Engineer: The target is a VbhA antitoxin domain-containing protein from Mycobacterium, possibly a single domain of it: MDSELTAMWAYVDARSRRLSLADRLAVRNAIASSVLEGSRPDAVSIDLLVEFACGAITIEQYRARVLADVRPRREINEHSRPN

The starting binder is a nanobody: QLQLVESGGGLVQAGGSLRLSCTASGRTSVMGWFRQGPGKEREFVALIKWSEGTTYYADSVKGRFTISRDNAKNTLYLQMNSLKSEDTAVYYCAAGQKRRGGPGRHVYWGKGTRVTVSS

Folding the sequences together gives this model.
């Protein structure tokens, strides 16, 4: 049972409720795409995405905080540094 | 490269049901459905984590659509009930496949299957 992913989607729903229909769609699409790509957005990432979707932060601020991760982990595994 | 082949689209009356299928040519970690209606942006419909079976749905389809999988056939399904004209769209299968030796997943898309809901 994956209660953390269930909680993640509930959080997405709650945080996107006040957005326009277009912005809510964009947020849900971005979250679904992140899951397809192997990410699991946390509450901070979701908050930043919502802020970006409504224009409160720039794409550069968003990218720096959420989309900059290029190594999900495995050598990090927390061991990392597989270069 | 992973191949995704959708089928099951067609013409159906409002209130009716239809089942879409998507067969993957290899193992995947997560699969899902997106759709694009006439003059609209592509939108998320449903997603399933392959091994855990955990599902997620867009608000507009909750309670009407069910995503499921058949592990033995590497096949994803979307059961669509209580169809509405707003469900008219091209439905795309998507999959995330674990990369070898690298982070993240490769994402693959099918060609899509058309669903038309008539009133």
């Amino acid at each position: 049972m994956d209660s953390e992913l269930t909680a993640m989607w509930a959080y997405v729903d709650a945080r996107s409720r006040r957005l326009s229909l277009a912005d809510r769609l964009a947020v849900r699409n971005a979250i679904a795409s992140s899951v397809l790509e192997g990410s699991r957005p946390d509450a901070v990432s979701i908050d930043l995405l919502v802020e970006f979707a409504c224009g409160a932060i720039t794409i550069e601020q968003y990218r720096a905080r959420v989309l900059a991760d290029v190594r999900p982990r495995r050598e990090i595994n927390e061991h990392s540094r597989p270069n | 490269q992973l191949q995704l082949v959708e089928s099951g689209g067609g013409l159906v009356q409002a209130g009716g049901s239809l089942r879409l299928s998507c067969t993957a040519s290899g193992r995947t970690s997560v699969m899902g459905w997106f759709r694009q209606g006439p003059g609209k942006e592509r939108e998320f419909v449903a997603l399933i984590k392959w091994s855990e079976g955990t599902t997620y749905y867009a608000d507009s389809v909750k309670g009407r659509f069910t995503i499921s999988r058949d592990n033995a056939k590497n096949t994803l399904y979307l059961q669509m009930n209580s169809l509405k004209s707003e469900d008219t769209a091209v439905y795309y299968c998507a999959a995330g496949q674990k990369r070898r030796g690298g982070p993240g997943r490769h994402v693959y898309w099918g060609k899509g299957t058309r669903v038309t809901v008539s009133s």

How does it sit?

Analyst: All structures and binding changes here are computed predictions, not laboratory measurements. Numbering is sequential along each chain, with no antibody scheme.

The binder surrounds L36, on a target helix, with V30, F34, L47 and V107. Nearby, binder R105 hydrogen-bonds to the target backbone at V35 and E37. Binder F44 and Y56 rest against target W9, while salt bridges join binder D59 to target R24 and R28, and binder K49 to target D2.

Engineer: What does V107W do, in the binder's CDR3 loop?

Analyst: It is predicted to weaken binding greatly. Valine fits against target L36 and E37, whereas the tryptophan candidate has no reliable placement. The large ring probably lacks room.

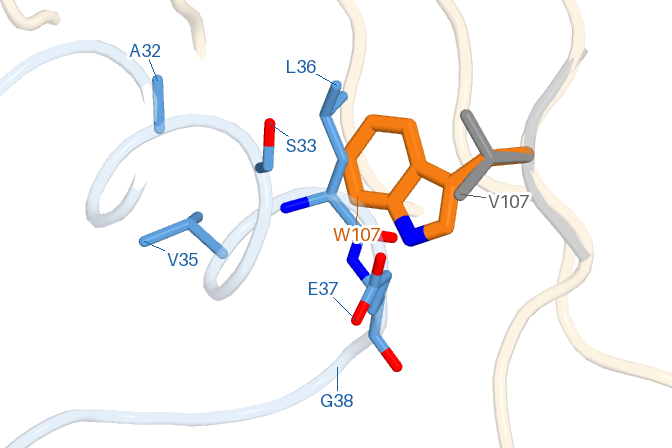
V107W is overlaid on the parent pose near target L36 and E37, with the old side chain gray, the new one orange and target residues blue. Dashes in these pictures mark polar contacts in a single prediction; the text follows the consensus of the predictions, so the two can differ.

Engineer: And T54V+A94L, in CDR2 and at the base of CDR3?

Analyst: The predicted effect is strongly negative. In the parent sequence, T54 lies against target D2 and A94 grazes target L36. With both swaps the pose becomes uncertain, and neither can be blamed alone.

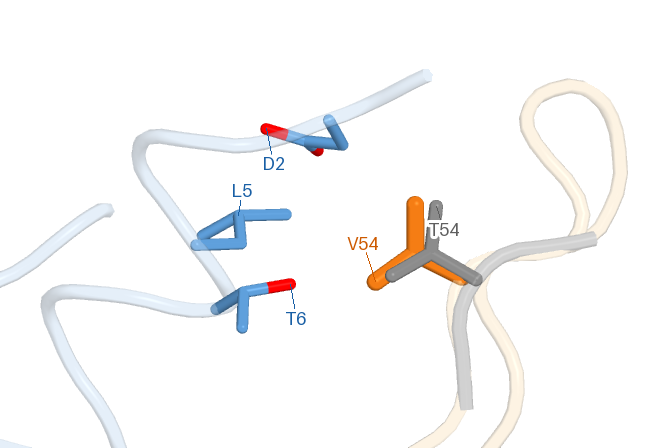
T54V is overlaid on the parent pose near target D2, L5 and T6.

Engineer: What about A94D by itself?

Analyst: It is expected to hurt. Alanine's light contact with target L36 gives way to an unsettled pose, perhaps because a charge is costly to bury beside leucine.

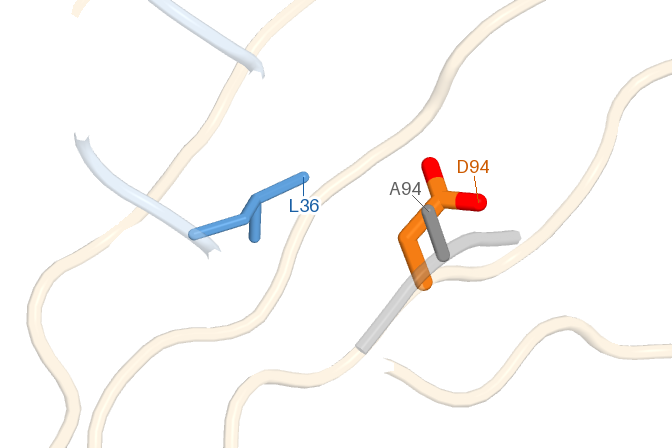
A94D is shown beside target L36.

Engineer: How does T54H fare?

Analyst: Predicted binding is about unchanged. Histidine leaves target D2 and only brushes target T6, and binder K49 loses its salt bridge to D2. Those contacts seem dispensable, but the swap is not kept.

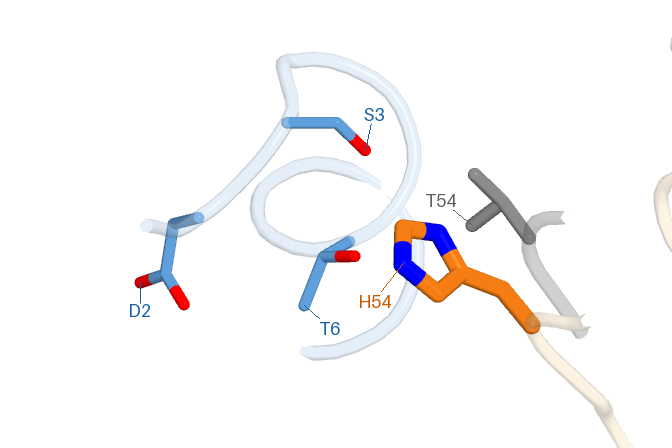
T54H is shown with target D2, S3 and T6.

Engineer: What happens with G96L, in CDR3?

Analyst: This candidate is predicted to bind far more weakly. Glycine just reaches target L36, and with leucine no dependable pose emerges. A side chain here may crowd the site.

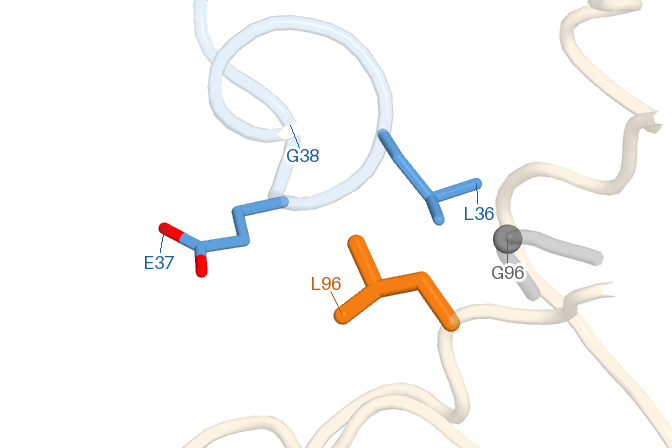
G96L is shown with target L36, E37 and G38.

Engineer: And G104W, further along that loop?

Analyst: It is predicted to impair binding severely. Glycine skims target E37, while the tryptophan candidate cannot be placed with confidence. Either bulk or lost backbone freedom could be responsible.

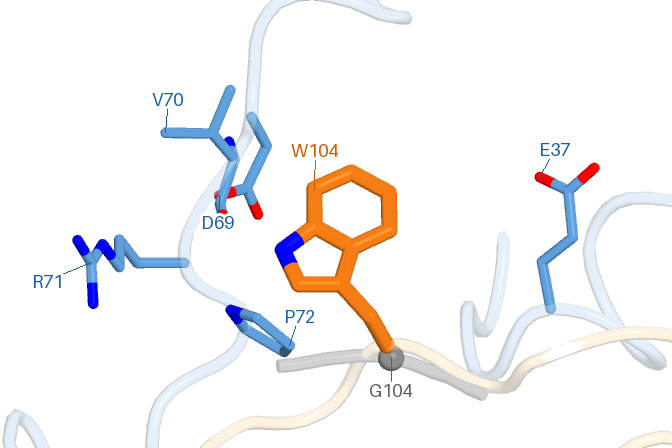
G104W is overlaid on the parent pose near target E37 and D69 to P72.

Engineer: What about G104D?

Analyst: The predicted effect is again strongly negative, with no trustworthy pose. Aspartate could repel target E37, but charge would not explain the tryptophan result.

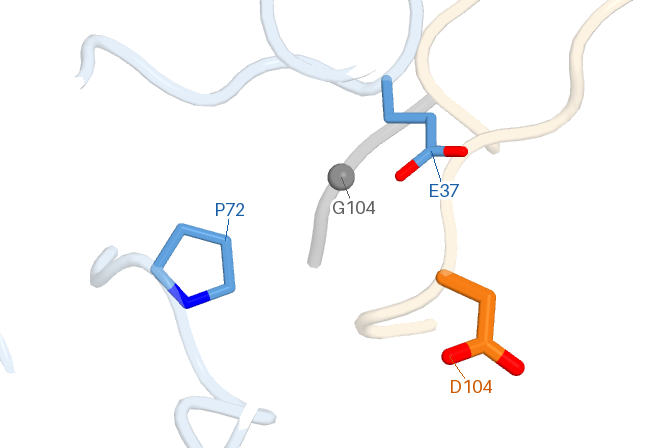
G104D is overlaid on the parent pose near target E37 and P72.

Engineer: And G104P?

Analyst: It too is expected to hurt badly, and the pose is unresolved. Since bulky, charged and rigid replacements fare alike, the loop probably needs glycine's small size or backbone angles to pass target E37.

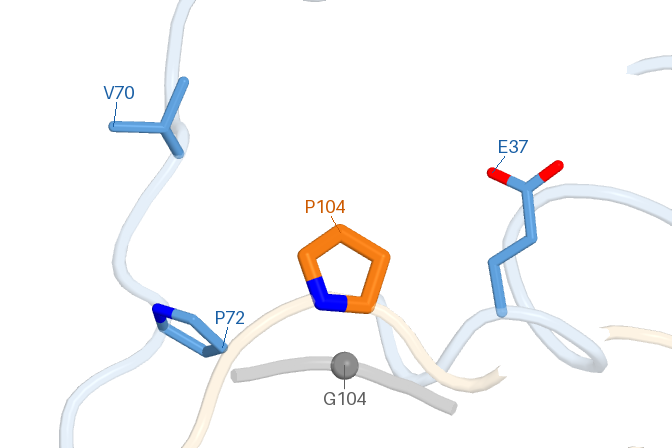
G104P is overlaid on the parent pose near target E37, V70 and P72.

Engineer: What does A95V+V107Y do, at the two ends of CDR3?

Analyst: The pair is predicted to weaken binding sharply. A95 lightly touches target L36 and V107 presses against it, but the candidate has no clear placement. Crowding at 107 would fit V107W, though A95V may contribute.

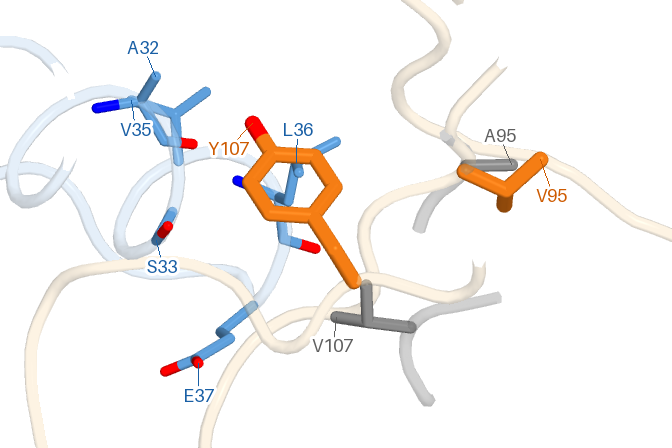
A95V+V107Y is overlaid on the parent pose near target V35, L36 and E37.

Engineer: How about A94I?

Analyst: Much weaker binding is predicted. The pose is no longer dependable, which suggests that hydrophobicity is not enough where alanine meets target L36. A branched side chain may not fit.

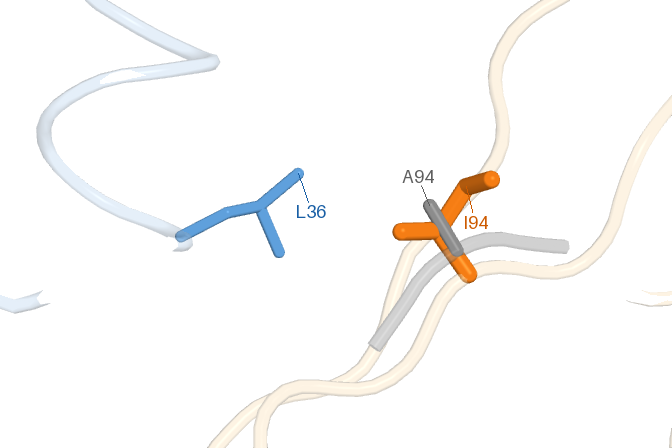
A94I is shown beside target L36.

Engineer: And Y56D, at the far edge of CDR2?

Analyst: It is predicted to impair binding. Tyrosine covers target L5 and W9, while aspartate leaves the arrangement uncertain. It is probably too short and polar to replace that packing.

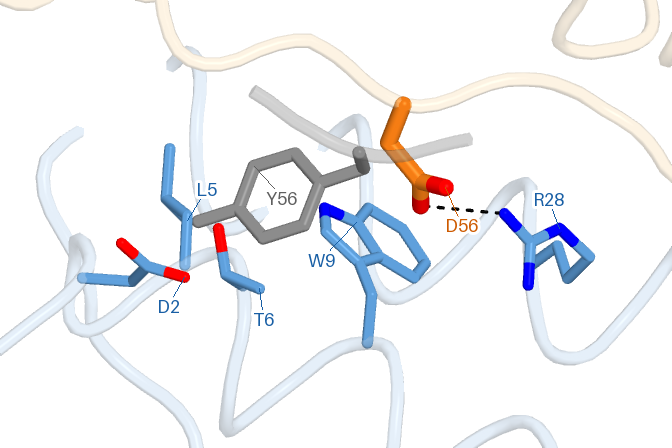
Y56D is shown with target L5, W9 and R28.

Engineer: What comes of A94F?

Analyst: It is expected to hurt greatly, and no convincing pose remains. Together with isoleucine and aspartate, phenylalanine suggests that the space beside target L36 suits something small and nonpolar.

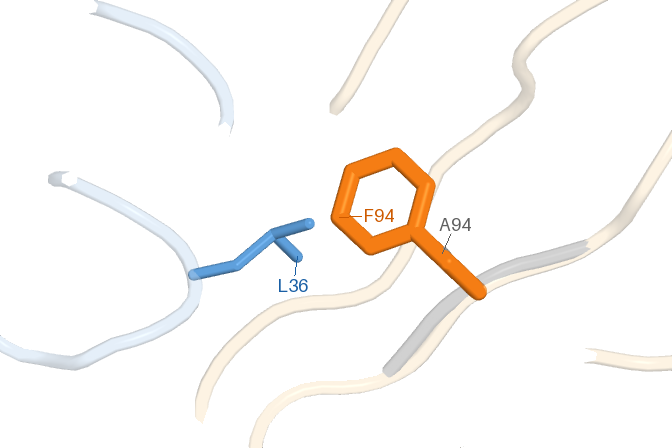
A94F is overlaid on the parent pose beside target L36.

Engineer: What about Y56W?

Analyst: This candidate is predicted to bind more tightly, and it becomes the parent sequence. Tryptophan keeps tyrosine's contacts with target L5 and W9, and its broader ring may cover them better. Elsewhere, binder W109 now meets target L36.

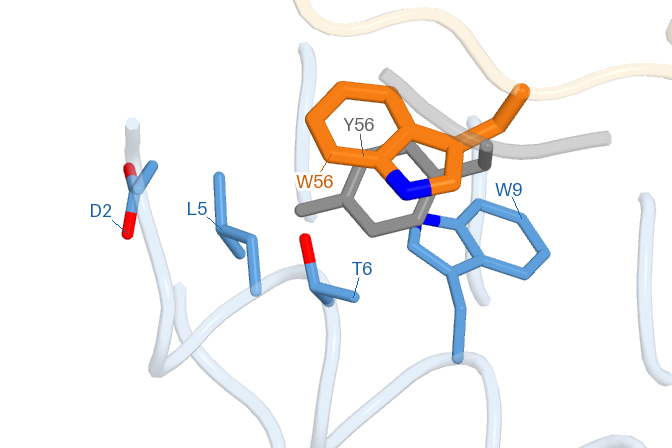
Y56W is shown with target D2, L5, T6 and W9.

Engineer: And R105N, in CDR3?

Analyst: It is predicted to strengthen binding and is carried forward. Arginine's hydrogen bond to the target backbone at V35 is replaced by one from asparagine to the backbone at L36. Packing against L36 is lost, but the backbone bond with target E37 and packing against E37 and G38 remain. A shorter polar side chain may suit this helix end better.

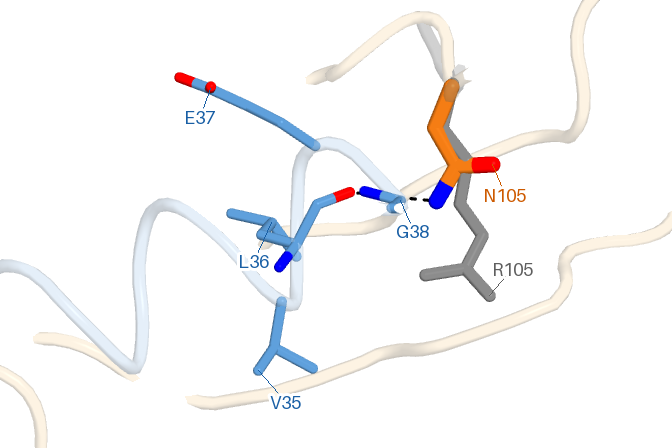
R105N is shown with target V35 to G38.

Engineer: What does T28V do, in the binder's CDR1?

Analyst: The predicted effect is neutral. Neither threonine nor valine makes lasting contact with the target, and the parent sequence stays.

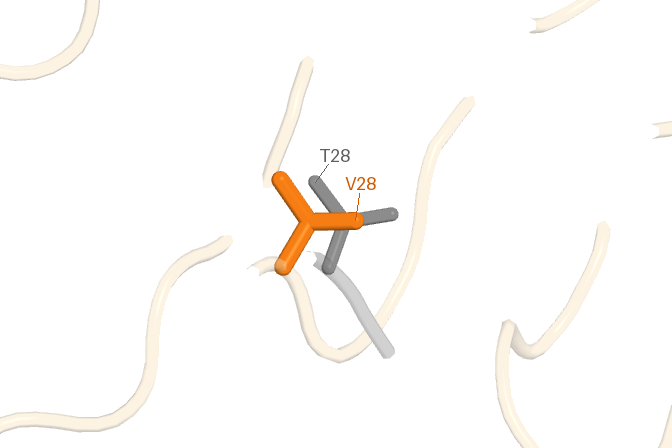
T28V is shown with no target residue close enough to draw.

Engineer: How about K49N+T54S, in CDR2?

Analyst: Binding is expected to stay about the same, so neither swap is kept. Position 49 still touches target L5, and serine, like threonine in this parent sequence, hydrogen-bonds to target D2. Binder W56 trades target L5 for R28 and A32, while binder F44 loses target W9. These shifts may cancel out.

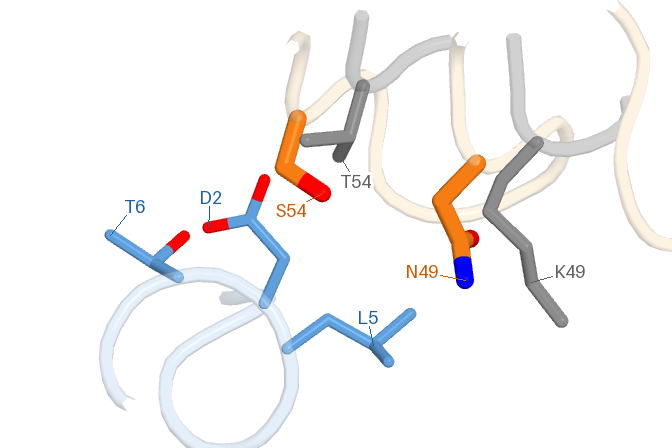
K49N+T54S is shown with target D2, L5 and T6.

Engineer: And E52S+W56E, in the same region?

Analyst: The pair is predicted to improve binding, and both swaps enter the parent sequence. Binder E52 lies against target D2, whereas serine only skims M1 and D2, possibly easing repulsion. At 56, glutamate gives up target L5, keeps W9 and forms a salt bridge with R28, despite the like charge of target D13 nearby. Its extra reach might explain the contrast with Y56D, but the backgrounds differ, and neither swap can take the credit alone.

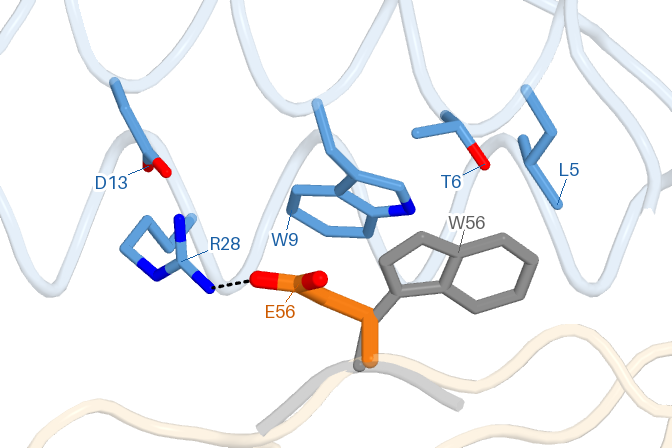
W56E is shown with target L5, W9, D13 and R28.

Engineer: What happens with G96A+G104D?

Analyst: The predicted effect is strongly negative. Binder G96 lightly contacts target L36, and G104 brushes target E37 and G38. Without these glycines the placement is unreliable. G104D could suffice, given its earlier result, so the effect of G96A is unknown.

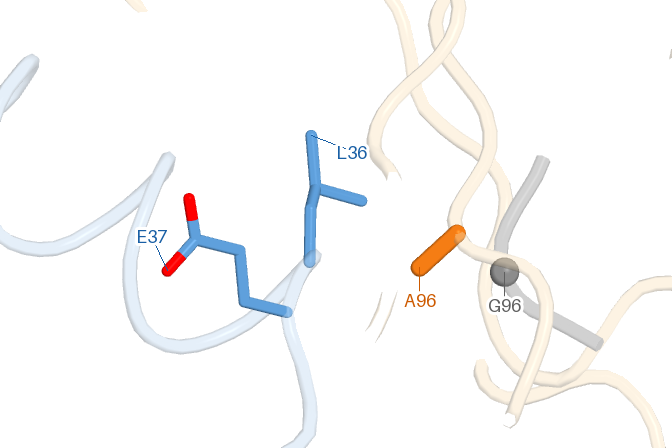
G96A is shown with target L36 and E37.

Engineer: And L47Y+A94L, at the bases of CDR2 and CDR3?

Analyst: This candidate is predicted to bind much more weakly. Tyrosine keeps the contacts of L47 with target V35 and L36, drops A32, and gains packing and a hydrogen bond with target W9. Position 94 still meets L36, but binder F34 loses target A32 and L36, and binder W109 loses L36. The added bulk may pry the pocket open, although the two effects cannot be separated.

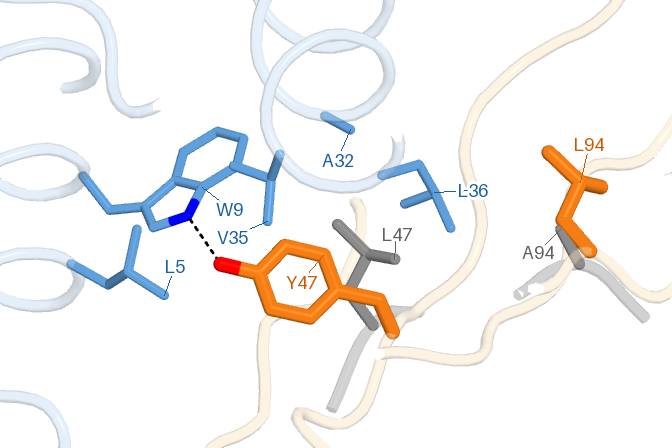
L47Y+A94L is shown with target W9, A32, V35 and L36.

Engineer: Which design comes out best overall?

Analyst: The one carrying E52S+Y56E+R105N relative to the start: QLQLVESGGGLVQAGGSLRLSCTASGRTSVMGWFRQGPGKEREFVALIKWSSGTTEYADSVKGRFTISRDNAKNTLYLQMNSLKSEDTAVYYCAAGQKRRGGPGNHVYWGKGTRVTVSS

It is predicted to bind far more tightly than the starting design, with a confidently modelled interface.

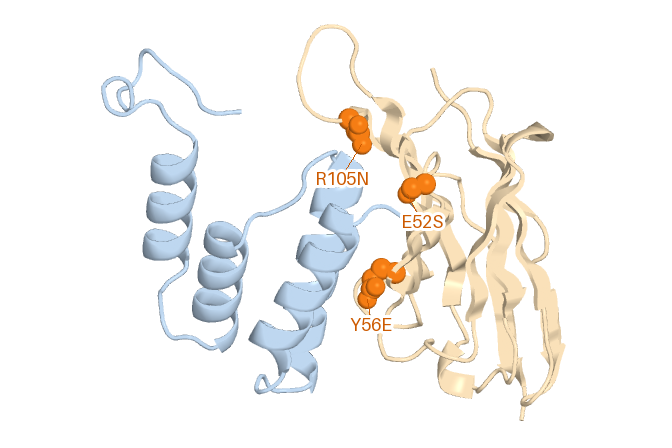
The final complex is shown with the target pale blue, the binder pale orange and the side chains that differ from the start as orange spheres.

Engineer: What does this target want from a binder?

Analyst: The predictions favor a snug hydrophobic pocket for target L36, built from binder V30, F34, L47, A94, V107 and W109. Beside it they favor glycines at binder 96 and 104, and asparagine at 105 to hydrogen-bond with the end of the target helix.

Across the rest of the site, they favor the binder's aromatic F44 against target W9, N29 and A32, and its acidic D59 against target R24 and R28. Binder position 56 appears to need enough length to reach W9, either as an aromatic ring or as glutamate, which also pairs with R28 and is favored here alongside serine at 52. Binder positions 28, 49 and 54 look more tolerant.

The predictions argue against aspartate at binder 56 or 94, against replacing glycine 104, and against extra bulk at 94, 96 or 107 around target L36.